# Side-chain replacements in a minibinder against a bacterial 3'-5' exonuclease

The starting design is a helical, 79-residue minibinder set against a bacterial 3'-5' exonuclease. Its helix 2 lies along a largely hydrophobic patch of the target, while the following loop and helix 6 meet a polar, positively charged region. Every structure and binding effect here is a computer prediction, not a measurement.

Target sequence: MEEIQELVALDVETTGLNPAEDRIIEIALIRIKKGNIAENFVTLLNPERSIPPEVSSIHGITDDDIRESPFFRDIATKVIDIINERTILVHNAAFDIPFVKKELNLCGIELSDIKIIDTLAIAREHFFFRKNSLSVIAAHYGIDISGVHRAEADAKITYSVYRKLLEDLQGKK

Starting binder: QEIFDELGLTKEEIYIIKRAIIYGDDNEPFSELFSKYSKEDQERVLREAEEKFFEAYENSGNSEEQRDAYEDNAEDLLQ

Predicted structure:
Amino acid sequence: MEEIQELVALDVETTGLNPAEDRIIEIALIRIKKGNIAENFVTLLNPERSIPPEVSSIHGITDDDIRESPFFRDIATKVIDIINERTILVHNAAFDIPFVKKELNLCGIELSDIKIIDTLAIAREHFFFRKNSLSVIAAHYGIDISGVHRAEADAKITYSVYRKLLEDLQGKK
Amino acid sequence: QEIFDELGLTKEEIYIIKRAIIYGDDNEPFSELFSKYSKEDQERVLREAEEKFFEAYENSGNSEEQRDAYEDNAEDLLQ
């Protein structure tokens, strides 16, 4: 399998776990072309509601952090421009993609026919890791996971994991 | 929420468990919390968390693929 020439690594942090009721509070879109970062778009977002304390305790993002941040609608065109029919790389697409689709839908934009590479799915289908969480897989490959818990770091780690998984799959011939 | 009430889980603890299922990602708070329980209680907790999550997702029009992914996540967490 040849390496994909260009992809967008994506990660989000949210006010909660349900895309029908919750909103994105941080998004990272990192466009990678021929193994190099071509664009790095990371922003906090104002979800137009309070962040529950139990959620804030996990990612460290507070109401004060997001108070003056843009709304998703303010950056929706930027999100579309970066995705631009490119392949989206994500760990656990079942979570992140519905959130992004919901936010775009609130702006009147339908995101369809997207190409997704899900590192969780790759790990499940082709590997036997102790656990398939991003941090456990990254640790297996010796990828530095210090500073995780925020969208930019997690998106970059997902790309590093993807490269290692791809190298192993190509070595199996 | 039968096992959640039985074990006296707080809102924060329930959120940590549900998050681990959703993200497919255990972290130090989850590992610390979960290590206190027997394998039987761990399984019951994950099953109830799945049920509560899927109830919310059914109201949002979720796909079977998302359900399958989260069930796989829960199985991974039990290992």

The binder's Tyr15, Arg19 and Ile22 share the patch formed by the target's Leu17, Val55, Ile58 and Phe95. Its Asp26 and Asp76 form salt bridges with the target's Lys131 and Arg124, respectively.

Each mutant is compared with the reference, the best design so far. Residues belong to the binder unless marked as the target's.

## R19K and L77R

What do lysine in helix 2 and arginine in helix 6 do?

Result: Predicted affinity is lower. In the reference, Arg19 lies against target Leu17 and Ile58, and the Leu77 backbone hydrogen-bonds to target Lys131. The mutant cannot be placed reliably, so its contacts are unknown, though added positive charge near that lysine may be unwelcome.

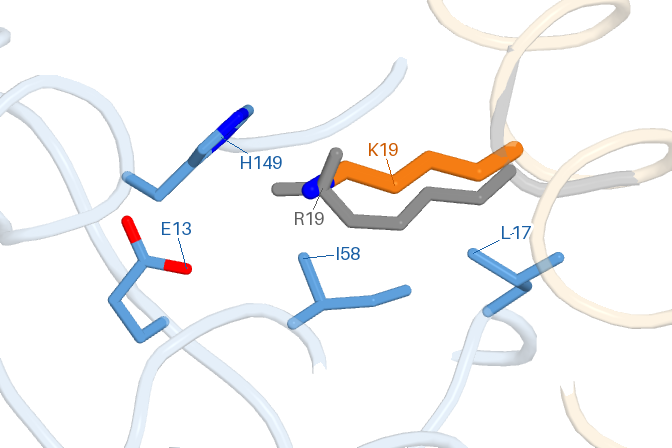
R19K near target Glu13, Leu17, Ile58 and His149, with the old side chain gray, the new one orange and target residues blue. The close-ups each come from a single predicted structure, whose polar contacts are dashed; the text counts only contacts that most of the models share.

## E12N and D25S

What happens when two acids become neutral?

Result: Computed binding goes down. Glu12 in helix 2 rests against target Glu54, and loop residue Asp25 against target Ser133. No dependable pose emerges for their shorter replacements, leaving the cause open.

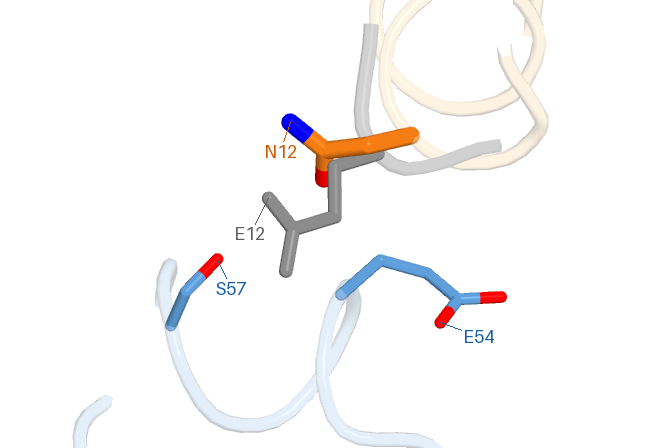
E12N beside target Glu54 and Ser57.

## R19L and F53Q

How does leucine in helix 2 fare with glutamine in helix 4?

Result: The pair is computed to be unfavorable, and its pose is uncertain. Arg19 and, marginally, Phe53 both meet target Leu17 in the reference, so shortening one and making the other polar may uncover that leucine.

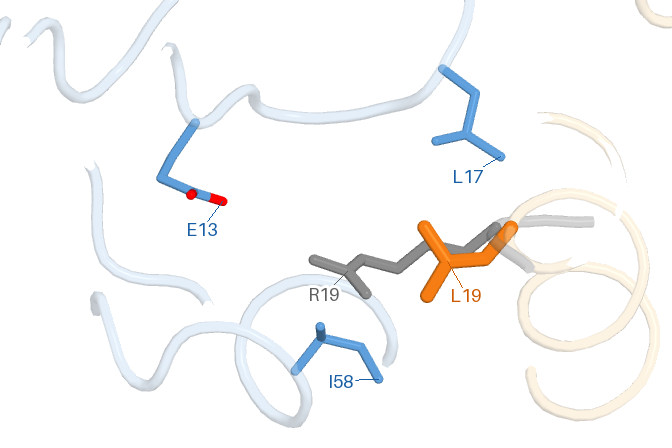
R19L with target Glu13, Leu17 and Ile58.

## Y15E and D76E

What follows from glutamates in helices 2 and 6?

Result: They are predicted to impair binding, with no trustworthy pose. Tyr15 covers target Leu17, Glu54, Val55 and Ile58, a poor setting for an acid. D76E keeps the charge that pairs with target Arg124, making Y15E the likelier cause.

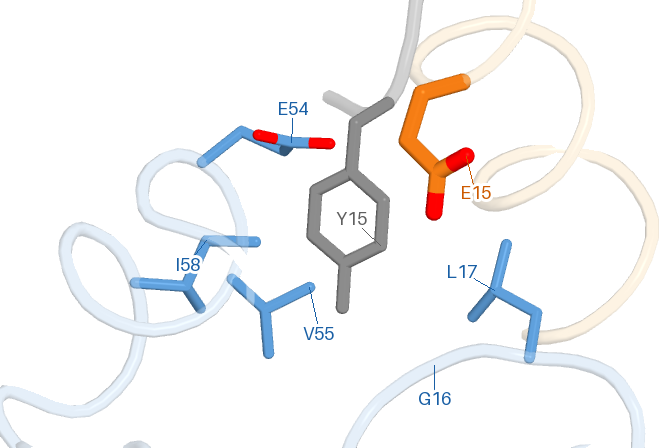
Y15E among target Leu17, Glu54, Val55 and Ile58.

## Y15F and Y23F

What if two helix 2 tyrosines lose their hydroxyls?

Result: Predicted affinity is about the same, and the reference stays. Phe15 keeps Tyr15's contacts except target Ile58. Phe23 still meets target Phe95, although backbone hydrogen bonds to target Asn92 and, from Asp72, to target Arg124 disappear. Neither hydroxyl seems essential.

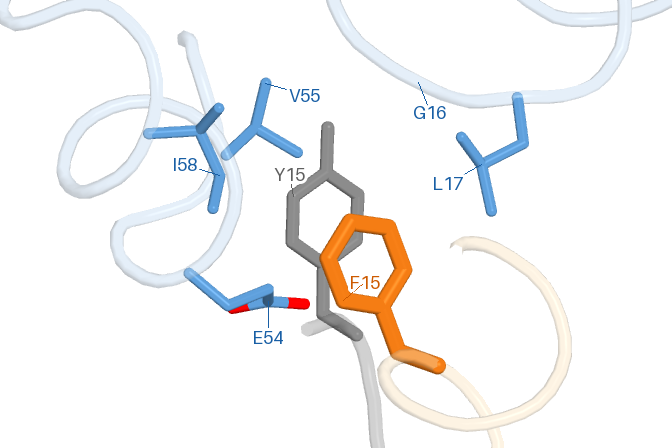
Y15F among target Leu17, Glu54, Val55 and Ile58.

## Y15F, Y57L and S60R

How does Y15F behave alongside two helix 4 replacements?

Result: Computed binding drops, and the pose is unresolved. Y15F was tolerated before, so suspicion falls on removing the Tyr57 ring from target Asn18 and Pro19, or on putting bulky arginine where Ser60 skims target Asn18 and Ala20.

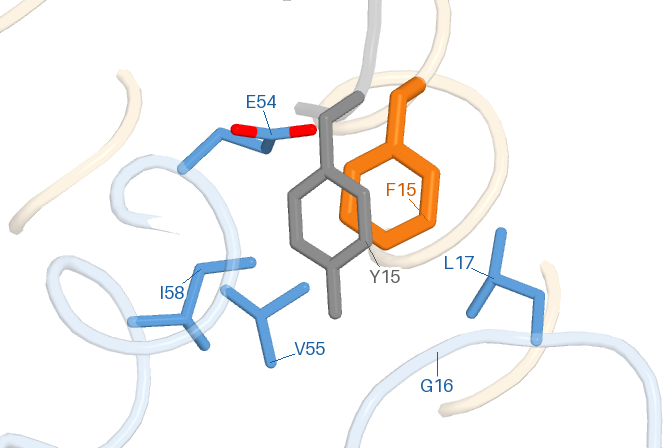
Y15F shown with target Gly16, Leu17, Glu54, Val55 and Ile58.

## R19I and D26Q

What comes of replacing a helix 2 arginine and a loop aspartate?

Result: The mutant is predicted to impair binding and has no reliable placement. Glutamine cannot reproduce Asp26's salt bridge to target Lys131, and isoleucine lacks Arg19's reach. Every mutant lacking Arg19 has fared worse, though each carries another replacement.

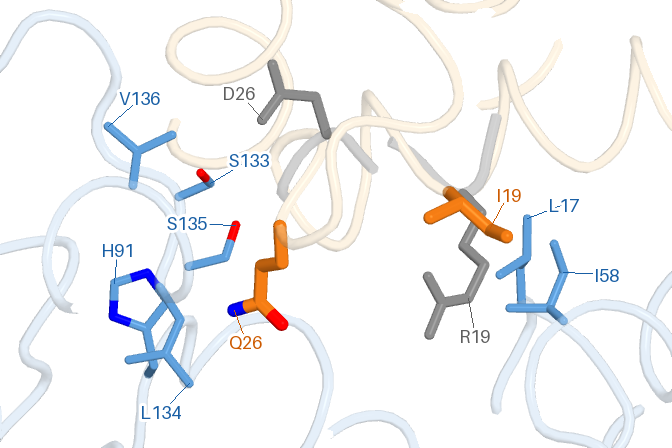
R19I and D26Q, laid onto the earlier pose, with target Leu17, Ile58, Ser133 and Ser135.

## Y23K and E75A

What is the effect of lysine in helix 2 with alanine in helix 6?

Result: Predicted affinity is higher, and this mutant becomes the reference. Lys23 keeps the tyrosine's contact with target Phe95 and backbone hydrogen bond to target Asn92. Arg19 gains a salt bridge to target Glu13, and Phe53 settles against target Asn18. Position 75 has no lasting contact either way. Positive charge near that target glutamate plausibly helps.

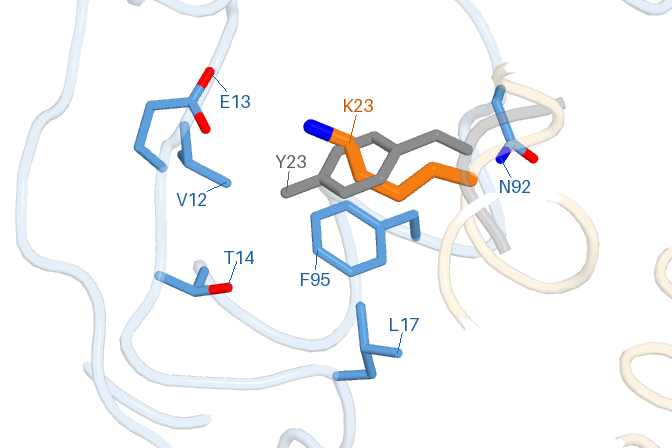
Y23K near target Val12, Glu13, Asn92 and Phe95.

## N27D and D72K

How do charge changes in two loops play out?

Result: Computed binding is essentially unchanged, so neither is kept. Asp27 only grazes target His149, which Asn27 lay against. Lys72 lacks Asp72's backbone hydrogen bond to target Arg124, and Arg19 loses its salt bridge, at little apparent cost.

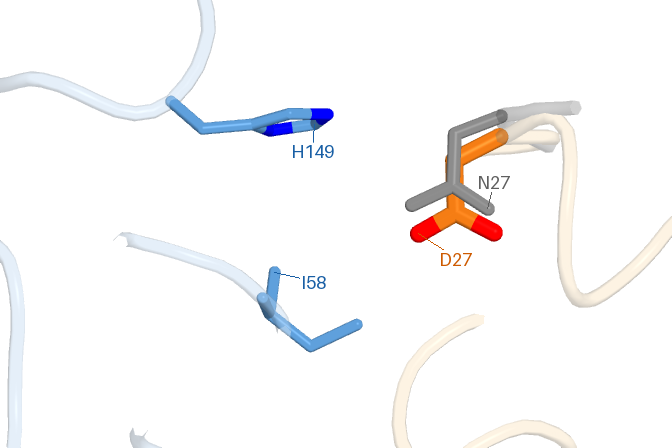
N27D with target Ile58 and His149.

## D26E and D72M

What if two loop aspartates give way to longer side chains?

Result: Predicted affinity holds level, as does the reference. Glu26 touches target Lys131 and Ser133 without Asp26's salt bridge or hydrogen bond. Met72 leans on target Arg124 instead of hydrogen-bonding, while the Leu77 backbone gains a bond to target Lys131. These exchanges may cancel.

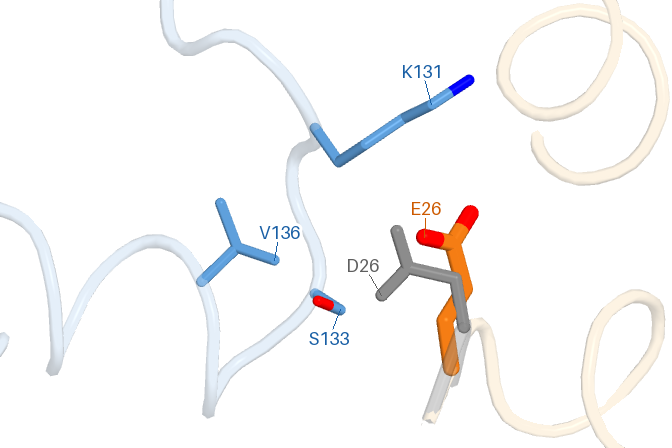
D26E with target Lys131, Ser133 and Val136.

## E12R and D72K

What does turning two acids into bases do?

Result: Computed binding goes up, and both replacements are carried forward. Arg12, like Glu12, touches target Glu54 and hydrogen-bonds to target Ser57, but its charge now complements that glutamate. Lys72 trades a backbone hydrogen bond for simple contact with target Arg124. D72K appeared earlier in a neutral mutant, which hints at E12R without isolating it.

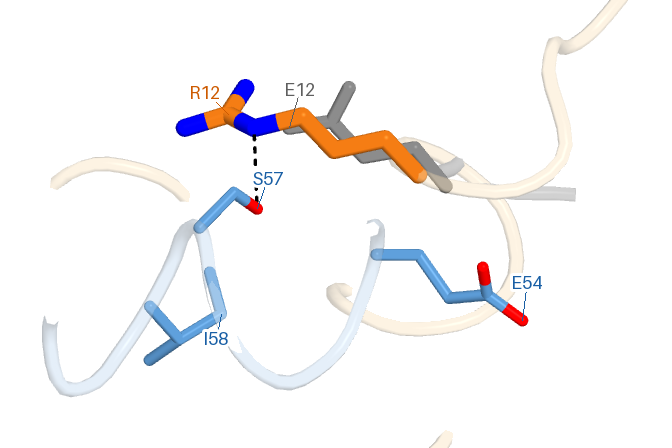
E12R beside target Glu54, Ser57 and Ile58.

## N27D, N62F and Y70R

How do two loop replacements combine with arginine in helix 5?

Result: The combination is computed to be unfavorable. Phe62 newly reaches target Asn18 and Pro19, but Arg70 loses Tyr70's light touch on target Ala94, and Asp27 makes only glancing contacts. Arg19's salt bridge and a Lys23 hydrogen bond to target Val12 vanish, suggesting a disturbed fit along helix 2.

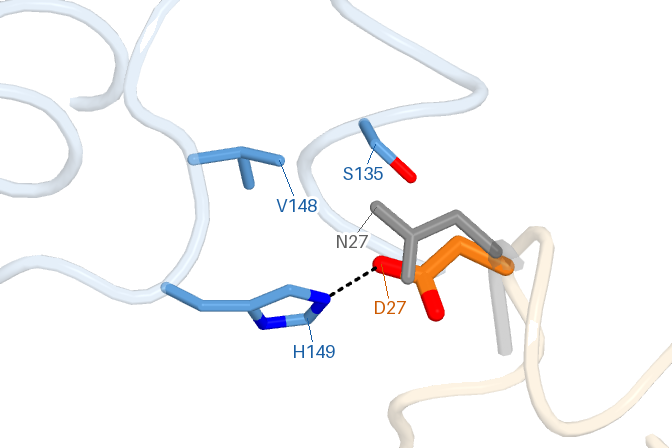
N27D near target Ser135, Val148 and His149.

## I22V and D76E

What do conservative replacements in helices 2 and 6 change?

Result: They are computed to be neutral and are not retained. Val22 preserves Ile22's contacts with target Leu17, Phe95 and Asn92. Glu76 keeps the bonds to target Arg124 and Asn132 and adds contact with both, perhaps offset by lost bonds from Arg19 and Lys23.

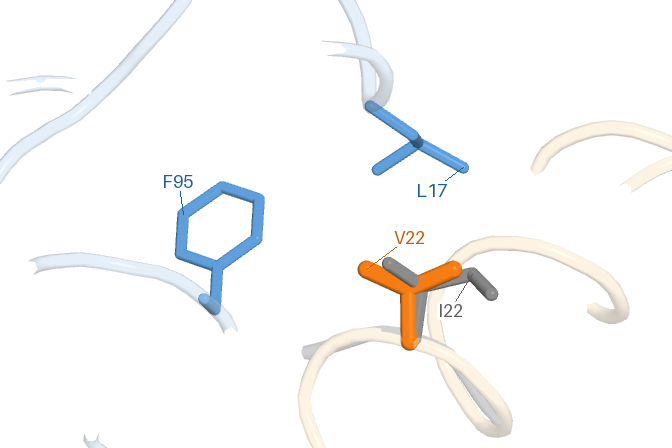
I22V against target Leu17 and Phe95.

## N27D, S31F and N73P

How does N27D fare with phenylalanine in helix 3 and proline in helix 6?

Result: This mutant is predicted to improve binding and takes over as the reference. Asp27 and Arg19 now hydrogen-bond to target His149. Phe31 reaches target Lys131, where serine had no lasting contact, while Pro73 gives up Asn73's hydrogen bond to target Arg124. Earlier N27D mutants brought no gain, so its partners probably matter.

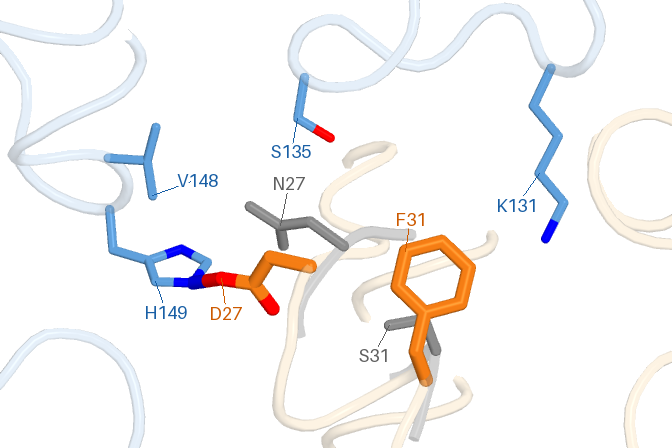
N27D and S31F with target Lys131, Ser135, Val148 and His149.

## I22V, D26V and A56E

What happens with two valines and a helix 4 glutamate?

Result: The set is computed to be favorable, giving a new reference. Asp26 only hydrogen-bonded to target Ser133; Val26 nestles against target Lys131 and Ser133, and its backbone bonds to target Ser133 and Ser135. Val22 adds contact with target Phe95, while position 56 remains peripheral. A snugger loop may explain the gain.

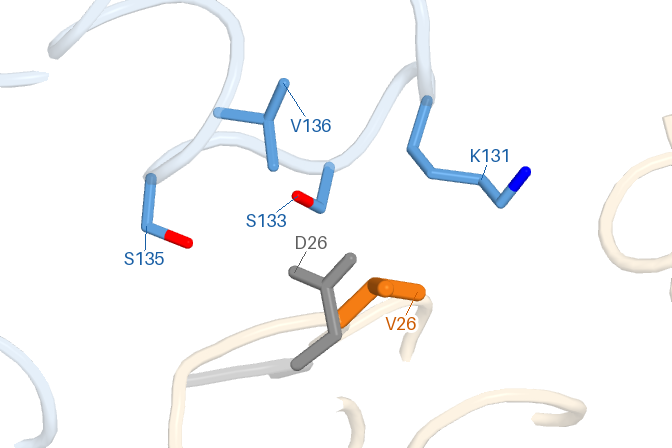
D26V with target Lys131, Ser133, Ser135 and Val136.

## N62F and Y70R

How does this pair behave in the current reference?

Result: Predicted affinity is far lower. Phe62 forfeits Asn62's hydrogen bonds to target Asn18 and Ala20 and sits against target Ala94 instead. Arg70 loses Tyr70's contact and hydrogen bond with that alanine and approaches target Arg124, where repulsion is likely. Val22 also lets go of target Asn92 and Phe95.

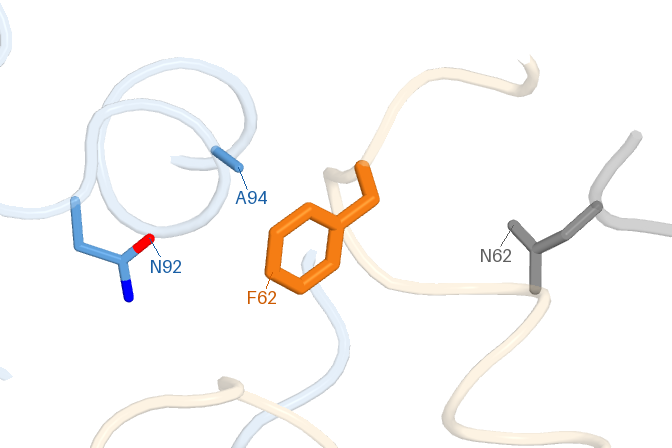
N62F near target Asn92 and Ala94, with the old binder laid onto the new pose.

## N59A and D76E

What does D76E do alongside alanine in helix 4?

Result: Computed binding rises, and both join the reference. Glu76 keeps Asp76's salt bridge to target Arg124, lies closer along it and adds a hydrogen bond to target Asn132. Position 59 has no lasting target contact, though alanine may steady its helix. D76E was part of a neutral mutant before, so any benefit may depend on context.

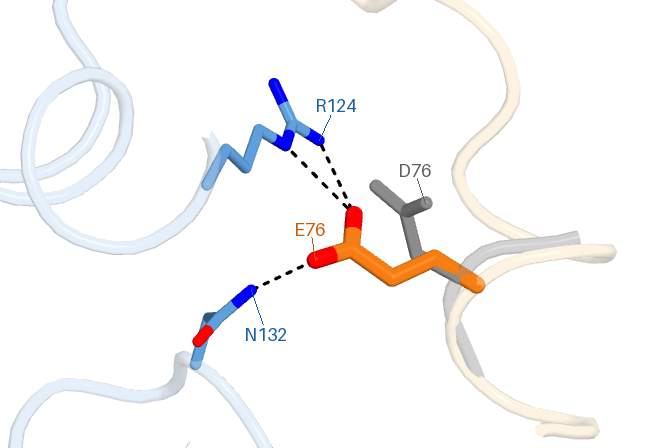
D76E with target Arg124 and Asn132.

## V22Y, K23N and A69L

What follows from resizing side chains in helices 2 and 5?

Result: The mutant is predicted to impair binding severely. Tyr22 retains target Leu17 but loses target Phe95 and Asn92, perhaps through excess bulk. Short, neutral Asn23 lacks Lys23's salt bridge to target Glu13 and hydrogen bond to target Val12. Leu69 touches target Ala94, as alanine did.

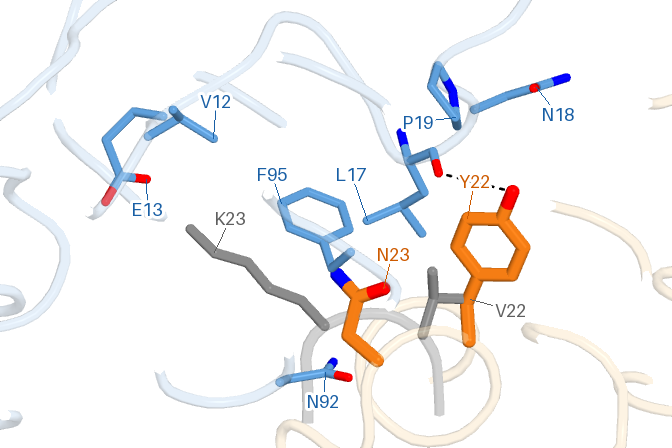
V22Y and K23N with target Val12, Glu13, Leu17, Asn92 and Phe95.

## The final design

The best design is the reference reached with N59A and D76E. Its predicted affinity is far higher than the starting design's, and its modelled interface is confident.

Final binder: QEIFDELGLTKREIYIIKRAIVKGDVDEPFFELFSKYSKEDQERVLREAEEKFFEEYEASGNSEEQRDAYEKPAAELLQ

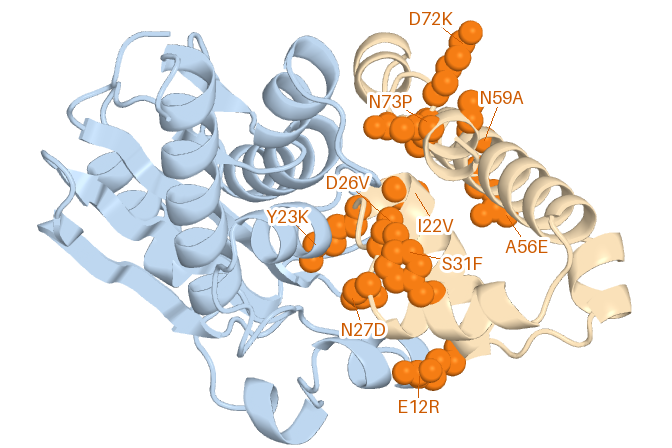
The final complex, with the target pale blue, the binder pale orange and side chains that differ from the start as orange spheres.

## What this target wants

Replacements came in groups, so single-position preferences are inferences. The predictions favor a helix 2 with an aromatic ring at 15 and a modest aliphatic residue at 22, covering the target's patch from Ile58 through Leu17 to Phe95. Long, basic side chains at 12, 19 and 23 suit the target's Glu54 and Glu13.

Further along, they favor Val26 against target Ser133, Asp27 by target His149, Phe31 by target Val136, and an acid at 76 for target Arg124. Phe53, Tyr57, Ser60 and Asn62 hold the target loop around Asn18, while Tyr70 meets target Ala94.

The predictions argue against an acid at 15, replacing Arg19, a large ring at 22 combined with a short neutral residue at 23, and phenylalanine at 62 paired with arginine at 70.